Redesigning an antibody against a Methylobacterium DUF465 protein

The target is a DUF465 domain-containing protein from an unclassified Methylobacterium, or possibly one domain of it: MTPAGGDGDADFLALHERREDLERDLAFAQQRRQFGTDPGEVEKAGQDERALLAELDAVMTLIRGAEYQRMPGARRW

We start from this antibody Fv, numbered sequentially along each chain: VH: EVQLVESGGGLVQPGGSLRLSCAASGFIFIVSSIHWVRQAPGKGLEWVAGINPLVGNTYYADSVKGRFTISADTSKNTAYLQMNSLRAEDTAVYYCARMQFGRQSADNYWGQGTLVTVSS VL: DIQMTQSPSSLSASVGDRVTITCRASQFSDFMQVAWYQQKPGKAPKLLIYGVSNLQSGVPSRFSGSGSGTDFTLTISSLQPEDFATYYCQQYYSYPWTFGQGTKVEIK

In silico complex, binder last:
Amino acid sequence: MTPAGGDGDADFLALHERREDLERDLAFAQQRRQFGTDPGEVEKAGQDERALLAELDAVMTLIRGAEYQRMPGARRW
Amino acid sequence: EVQLVESGGGLVQPGGSLRLSCAASGFIFIVSSIHWVRQAPGKGLEWVAGINPLVGNTYYADSVKGRFTISADTSKNTAYLQMNSLRAEDTAVYYCARMQFGRQSADNYWGQGTLVTVSS
Amino acid sequence: DIQMTQSPSSLSASVGDRVTITCRASQFSDFMQVAWYQQKPGKAPKLLIYGVSNLQSGVPSRFSGSGSGTDFTLTISSLQPEDFATYYCQQYYSYPWTFGQGTKVEIK
């Protein structure tokens, strides 16, 4: 599924698309937590925030790995 | 092209077990949200389970919690539903779906389903 | 858990009619997340609407979604012959995710 060239570029773009979605969801959860008027909603927003941060960290690790593979002259470990 | 292909359905006795497979292609499996949704004959849709393969989080409907286990093998781009202690009310077509809801876009792709019949 | 209750369970309408299907959540949230699906016999469901009111890519603009709190609506502004199907709402705000019971739309 990850051939060299074009499909590798598509995979990299898909990782960034996922990152952007997660960042938007995270911002929304933070807004709900900060400005929510219902205590149950604020608690759920906090739970959502923690889950989104964990997934975002995992996606960023994939992106950083892919960036090193694509940099000119980068060492291939 | 996105594809999800379910397999492993069949006839099983109450109390028995089956493992369903969902072979995925055409998208990056590890960052996807993969779900099982079932539909009993002539009835509506029921969400069963979901998995985020990257972080390993799993979620279950109350009706299957403790009996069903969703899992994923990212090296094979495949999700699984292990179904134990099957009951007649588990009889349904089981769909595998990518259900990814963003704030600005959604990816929603379904397989064609696999039939599980739980009967003596 | 959040239950989704759809109404009506079925309806009949003529081509060109405006059709409205409702879905009620058992719990209130200002941030409820609702999707709507179309399912034709023998086929997997097709996503029409996500996030209460966002039209999915490739779906005709005669479909729209609205609502807030506990009450959510799918509207077909001018019913077409290909819109004969069963429609489901789904909340994906909180696990476990849940579907409504479905609404069968029959074309006269």
């Amino acid at each position: 599924m990850t051939p060299a060239g074009g499909d590798g570029d598509a995979d990299f773009l898909a990782l960034h698309e996922r990152r952007e979605d997660l960042e938007r969801d995270l911002a929304f959860a933070q807004q709900r937590r900060q400005f929510g008027t219902d205590p149950g909603e604020v608690e759920k927003a906090g739970q959502d925030e923690r889950a989104l941060l964990a997934e975002l960290d995992a996606v960023m690790t994939l992106i950083r790995g892919a960036e090193y593979q694509r940099m000119p002259g980068a060492r291939r470990w | 092209e996105v594809q999800l292909v379910e397999s492993g359905g069949g006839l099983v006795q109450p109390g028995g077990s089956l493992r369903l497979s969902c072979a995925a292609s055409g998208f990056i499996f590890i960052v996807s949200s993969i779900h099982w949704v079932r539909q009993a004959p002539g009835k509506g849709l029921e969400w069963v389970a979901g998995i985020n393969p990257l972080v390993g989080n799993t979620y279950y409907a109350d009706s299957v919690k403790g009996r069903f286990t969703i899992s994923a093998d990212t090296s094979k781009n495949t999700a699984y539903l292990q179904m134990n202690s099957l009951r007649a009310e588990d009889t349904a077509v089981y769909y595998c779906a990518r259900m990814q809801f963003g704030r600005q876009s959604a990816d929603n792709y379904w397989g064609q389903g696999t039939l599980v019949t739980v009967s003596s | 858990d959040i239950q989704m209750t759809q109404s009506p369970s079925s309806l009949s309408a003529s081509v060109g009619d405006r059709v409205t299907i409702t879905c009620r959540a058992s719990q209130f949230s200002d941030f409820m997340q609702v999707a709507w699906y179309q399912q034709k016999p023998g086929k997997a469901p097709k996503l029409l609407i996500y996030g209460v009111s966002n039209l999915q890519s490739g779906v005709p603009s005669r479909f729209s979604g609205s609502g807030s709190g506990t009450d959510f609506t799918l509207t077909i502004s001018s019913l077409q012959p290909e819109d004969f199907a069963t429609y489901y709402c789904q909340q994906y705000y909180s696990y476990p995710w849940t579907f409504g019971q479905g609404t069968k739309v029959e074309i006269k």

Every structure and binding outcome here comes from a model, and none has been measured.

We begin with heavy-chain V31E, in CDR-H1, where the valine rests against target R18. The predicted consequence is that binding worsens sharply. The model cannot place this variant with confidence, so we have no new contacts to inspect. A glutamate beside an arginine sounds attractive, but the site may need a compact nonpolar group more than an opposite charge.

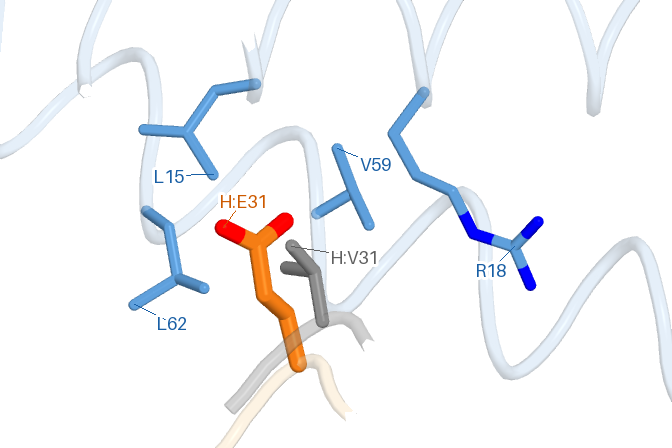
Heavy-chain V31E near target L15, R18, V59 and L62, with the old side chain in gray, the new one in orange and target residues in blue. Dashes in these pictures mark polar contacts in a single prediction; the text follows the consensus of the predictions, so the two can differ.

Next come heavy-chain F101W and light-chain Y93F together. F101, in CDR-H3, only grazes target D25. Y93, in CDR-L3, hydrogen-bonds to target E41 and lies against K44, with a backbone hydrogen bond there too. The modelled interface is plausibly less stable. The antibody shifts: W101 makes a backbone hydrogen bond to target R24, F93 moves to target F28 and R32, and heavy-chain R103 and Q104 lose contacts. Removing the tyrosine hydroxyl may release an anchor, though we cannot separate the two replacements.

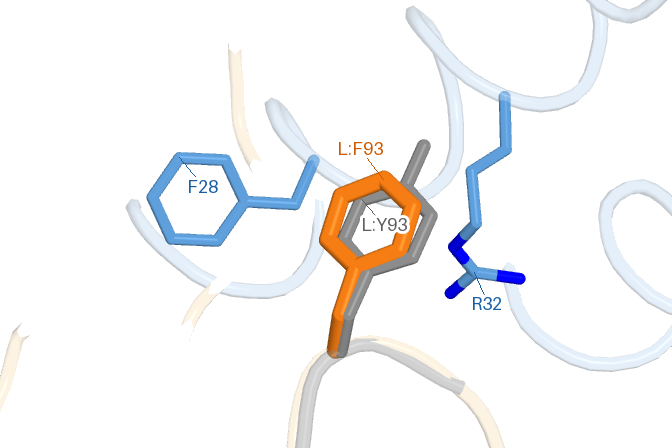
Light-chain Y93F with target F28 and R32, the earlier binder overlaid on the variant's pose.

Light-chain Q33W enlarges a CDR-L1 residue that just brushes target F28. Predicted affinity falls relative to the running best. The tryptophan does settle against F28, but light-chain Y93 loses its hydrogen bond to target E41, heavy-chain R103 leaves target R24, and light-chain D30 comes near the like charge of E41. The bulky ring seems to disturb more than it adds.

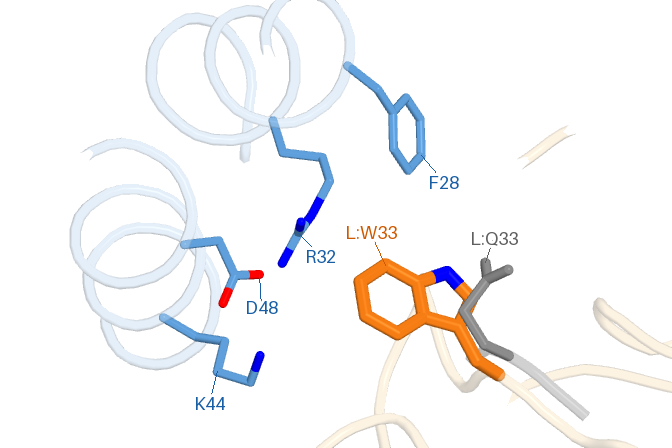
Light-chain Q33W with target F28, R32, K44 and D48.

Now take heavy-chain V55M, in CDR-H2, where the valine sits against target E55. Here computed binding worsens greatly. Methionine reaches target A54 and A58 as well, but the antibody moves, and heavy-chain R103 and Q104 give up their contacts with target R24 and F28. A longer side chain may gain local contact at the expense of the overall fit.

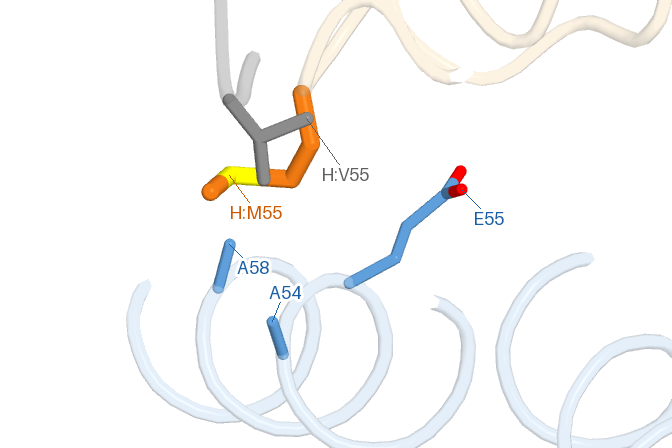
Heavy-chain V55M with target A54, E55 and A58.

In the same loop, heavy-chain N52I replaces an asparagine that hydrogen-bonds to target E55. The predicted interface is plausibly far less stable, and no reliable pose emerges. Isoleucine's side chain cannot donate a hydrogen bond, so it would likely leave that carboxylate facing a hydrocarbon where it had a polar partner.

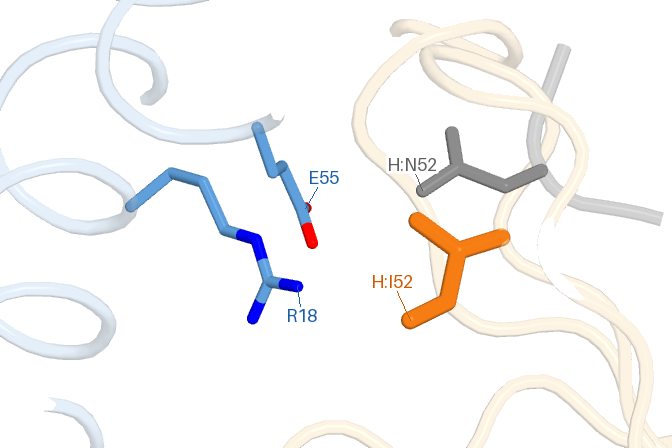
Heavy-chain N52I with target R18 and E55.

Light-chain S94G removes a CDR-L3 side chain that scarcely touches target K44. For this variant, expected affinity stays about level. Glycine keeps the same faint contact, which suggests that the serine contributes little. The running best is still the starting design.

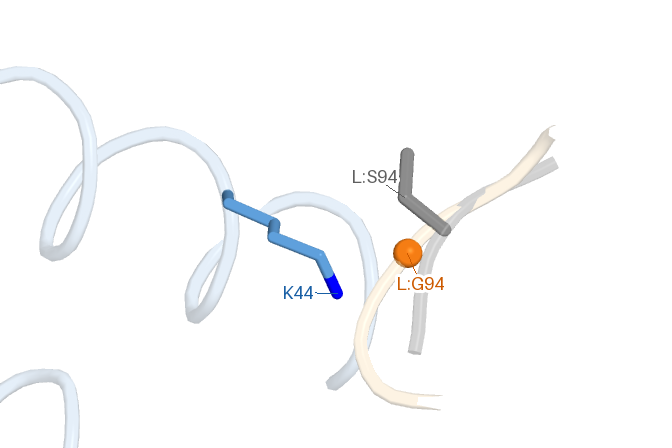
Light-chain S94G beside target K44.

We return to CDR-H3 with heavy-chain G102P. The glycine has no lasting contact with the target. In the prediction, binding improves. Proline lies against target D21, and the neighbouring heavy-chain R103 gains a backbone hydrogen bond to target D25. A side chain here appears to fill unused space, and the ring may also steady the loop. This variant becomes the running best.

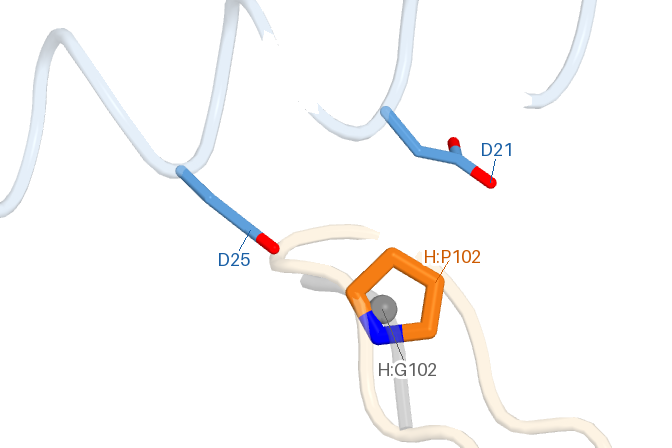
Heavy-chain G102P with target D21 and D25.

Light-chain F31D puts an acid in CDR-L1, where phenylalanine lies against target F28, R32 and E41. The computed interface is plausibly less stable. Of those partners, aspartate keeps only F28. The pose shifts, and heavy-chain P102 and R103 come away from target D21 and D25. In this setting, the acid apparently finds nothing to compensate for the lost ring.

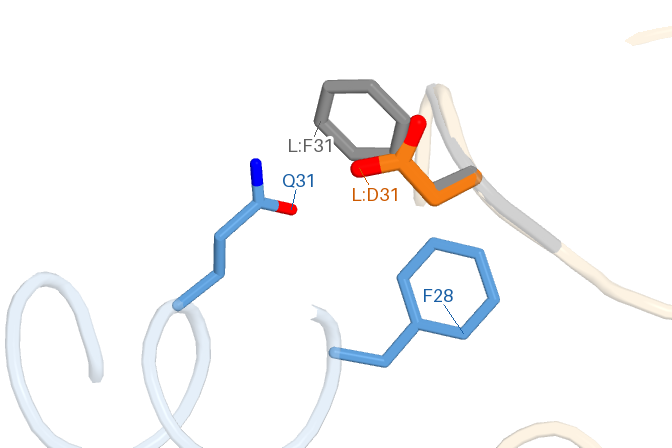
Light-chain F31D with target F28 and Q31, the earlier binder overlaid on the variant's pose.

The next variant combines heavy-chain V55Y and light-chain Y93Q. The valine contacts target E55, while in the running best the tyrosine hydrogen-bonds to target R32 and E41 and keeps its hold on K44. Predicted affinity falls steeply. The model settles on no trustworthy pose. Crowding at heavy-chain 55 and the loss of the light-chain tyrosine are both reasonable explanations, and this pair cannot distinguish them.

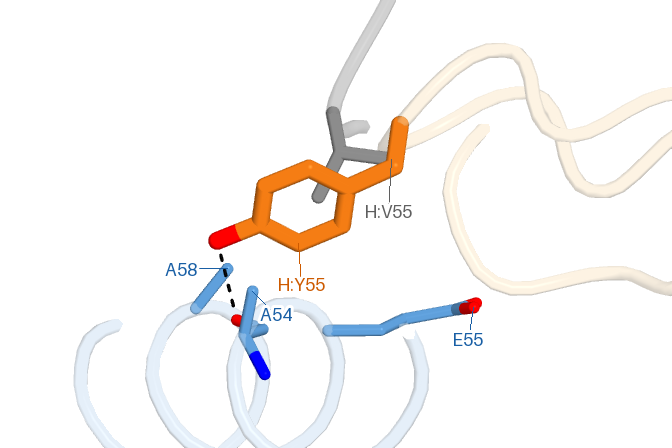
Heavy-chain V55Y with target A54, E55 and A58.

Heavy-chain V55I adds a single carbon to that same valine beside target E55. The modelled result is that binding holds. Isoleucine contacts E55 just as valine does. Both branch close to the backbone, and that compact shape may be why isoleucine fits where methionine does not. With no clear gain, the valine stays.

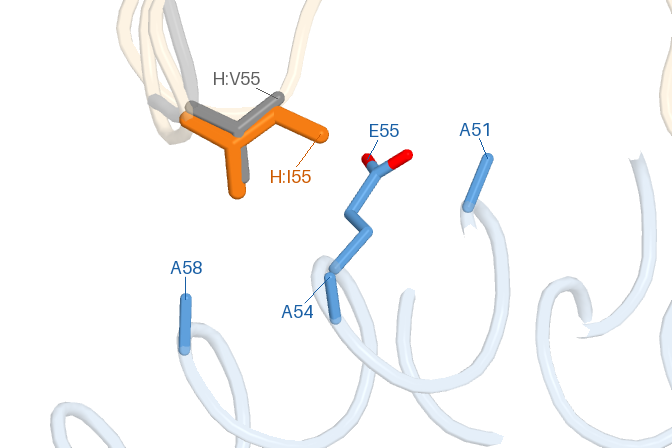
Heavy-chain V55I with target A51, A54, E55 and A58.

Light-chain F31Y and Y93F together move a hydroxyl from one ring to another. F31 touches target F28, R32 and E41, and Y93 bonds to target R32, E41 and K44. This interface is plausibly much less stable in the model. Y31 now meets target F28 and Q31, and F93 meets F28 and R32, so neither reaches E41. The antibody shifts, and CDR-H3 loses contacts at target D21 and D25. Suspicion falls again on the missing hydroxyl at 93, but Y31 may share responsibility.

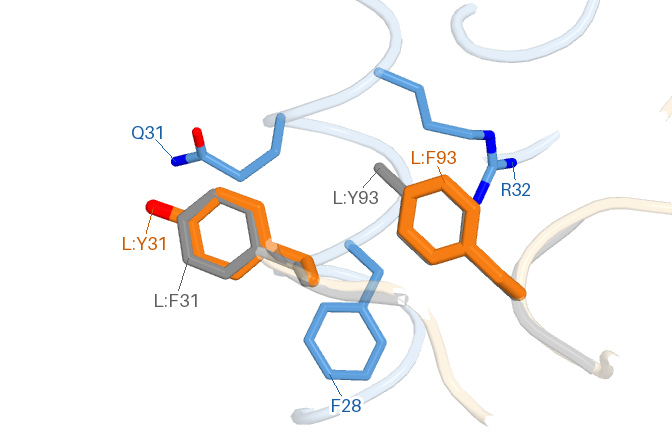
Light-chain F31Y and Y93F with target F28, Q31 and R32, the earlier binder overlaid on the variant's pose.

Heavy-chain P102N exchanges the proline resting on target D21 for a polar residue. Computed affinity stays roughly level with the running best. Asparagine keeps that contact and hydrogen-bonds to target R18 and D21. So the ring appears dispensable, and what the two residues share is a modest side chain that reaches D21. We keep the proline.

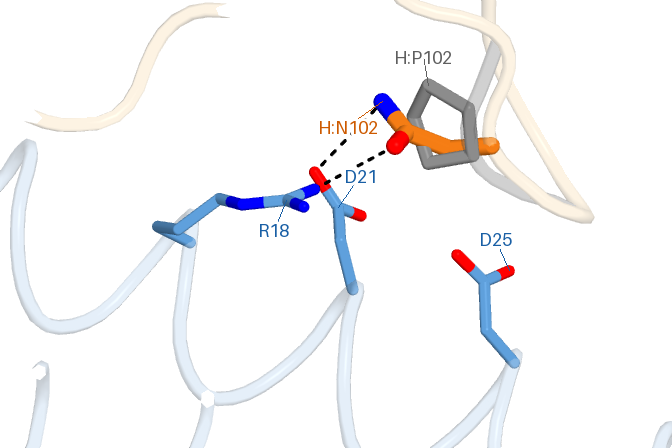
Heavy-chain P102N with target R18, D21 and D25.

With heavy-chain L54G, we remove a CDR-H2 leucine nestled against target A58, V59 and L62. Binding is predicted to worsen severely. Glycine makes no steady contact, the pose changes, and heavy-chain N52 loses its hydrogen bond to target E55. The leucine probably both covers this hydrophobic patch and holds the loop in position for that polar interaction.

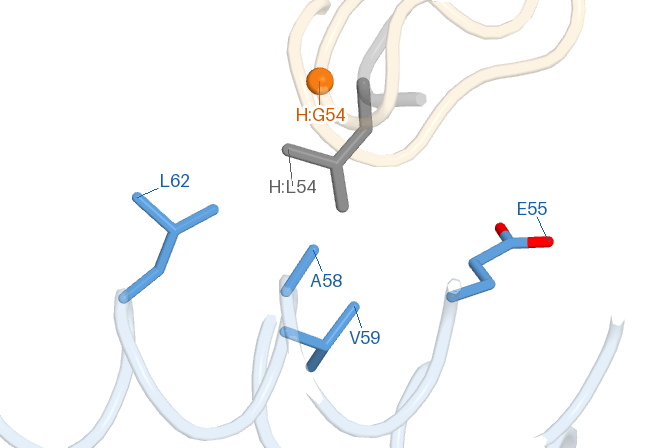
Heavy-chain L54G with target E55, A58, V59 and L62.

Light-chain Y93S shrinks the tyrosine that engages target R32, E41 and K44. The modelled interface is plausibly less stable. Serine touches only target F28, and the antibody shifts, gaining contacts through CDR-H2 while losing them at target D21 and D25. With this position changed alone, we can infer that a hydroxyl is not enough: it probably needs the ring's reach and surface.

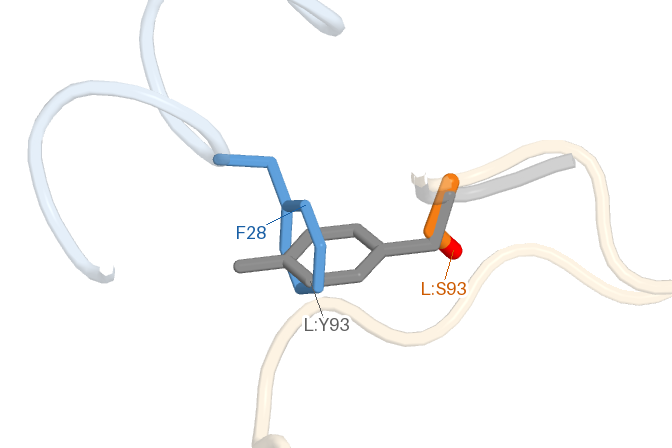
Light-chain Y93S with target F28, the earlier binder overlaid on the variant's pose.

Now we pair light-chain F31D with light-chain Q33E. F31 lies against target F28, R32 and E41, whereas Q33 has no steady contact in the running best. Predicted affinity rises. D31 touches F28 and R32 and forms a salt bridge with R32. Light-chain D30 also pairs with R32, although it sits near the like charge of E41.

Recall that F31D alone lowers predicted affinity on this same background. Adding Q33E makes the difference, yet E33 has no steady target contact, so the contacts do not show how. It may influence the loop's shape or electrostatics. Both replacements enter the running best.

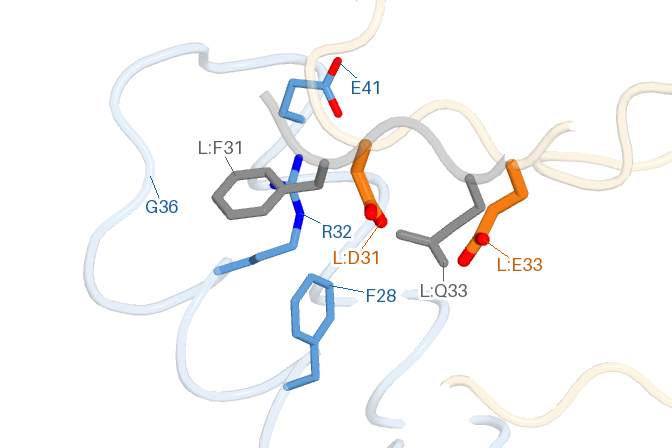
Light-chain F31D and Q33E with target F28, R32, G36 and E41.

Heavy-chain I28L reshapes a CDR-H1 side chain that contacts target D11 and A14. The computed consequence is that binding improves. Leucine keeps both contacts and also reaches target L15. It is the same size as isoleucine but branches farther out, which likely brings it closer to the nonpolar face of this helix. We carry it forward.

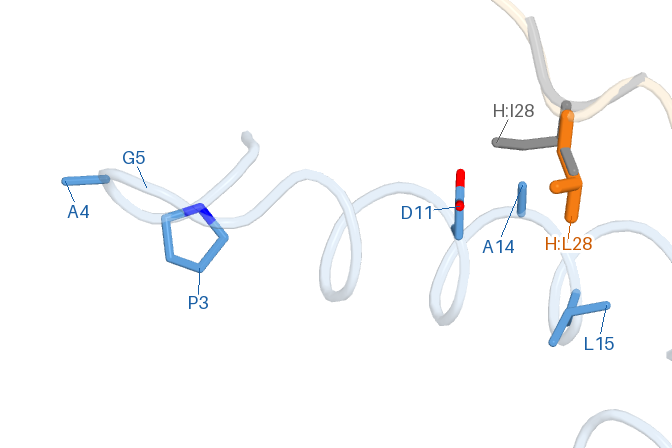
Heavy-chain I28L with target P3, A4, G5, D11, A14 and L15.

Heavy-chain V55I and Q104S change the valine against target E55 and the CDR-H3 glutamine against target R24. The predicted interface is plausibly as stable as before. Isoleucine keeps the E55 contact and serine hydrogen-bonds to R24, while heavy-chain R103 stops packing against target D25. The gain and loss may offset each other, and neither replacement is retained.

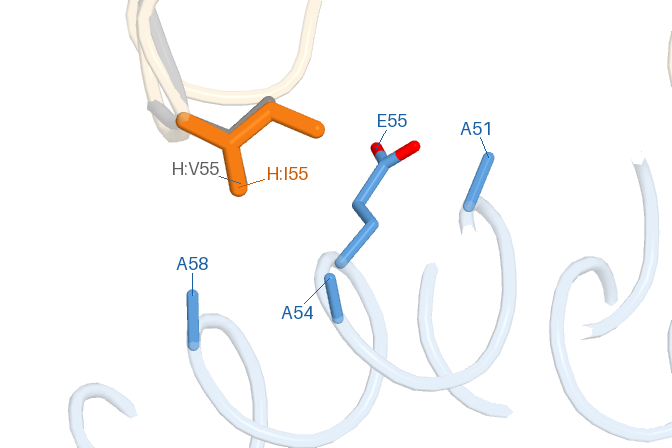
Heavy-chain V55I with target A51, A54, E55 and A58.

The best design overall therefore carries heavy-chain I28L and G102P with light-chain F31D and Q33E. Its interface is modelled with confidence, and it is predicted to bind far better than the starting antibody.

Here is its sequence: VH: EVQLVESGGGLVQPGGSLRLSCAASGFLFIVSSIHWVRQAPGKGLEWVAGINPLVGNTYYADSVKGRFTISADTSKNTAYLQMNSLRAEDTAVYYCARMQFPRQSADNYWGQGTLVTVSS VL: DIQMTQSPSSLSASVGDRVTITCRASQFSDDMEVAWYQQKPGKAPKLLIYGVSNLQSGVPSRFSGSGSGTDFTLTISSLQPEDFATYYCQQYYSYPWTFGQGTKVEIK

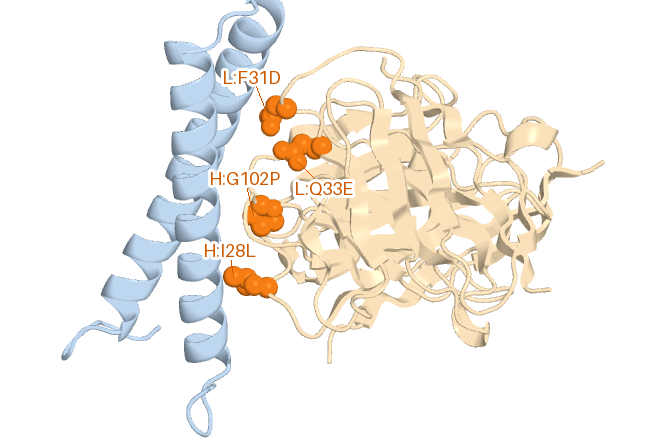
The final complex, with the target in pale blue, the binder in pale orange and side chains that differ from the start as orange spheres.

So what does this target want from a binder? On the heavy chain, the predictions favor nonpolar side chains fitted closely to its helices: leucine at 28 against target A14 and L15, valine at 31 against R18, leucine at 54 on A58, V59 and L62, and valine or isoleucine at 55. They favor asparagine at heavy-chain 52 as a hydrogen-bond partner for target E55. They also favor proline or asparagine at heavy-chain 102 to reach target D21, with the neighbouring R103 lying along target D25 and F28.

On the light chain, they favor tyrosine at 93, spanning target E41 and K44, and aspartate at 31 facing target R32, provided glutamate accompanies it at 33. They argue against glutamate at heavy-chain 31, long side chains at heavy-chain 55, tryptophan at light-chain 33, and stripping away the heavy-chain 52 amide or 54 leucine. Above all, they favor new contacts that leave the rest of the antibody seated where it is.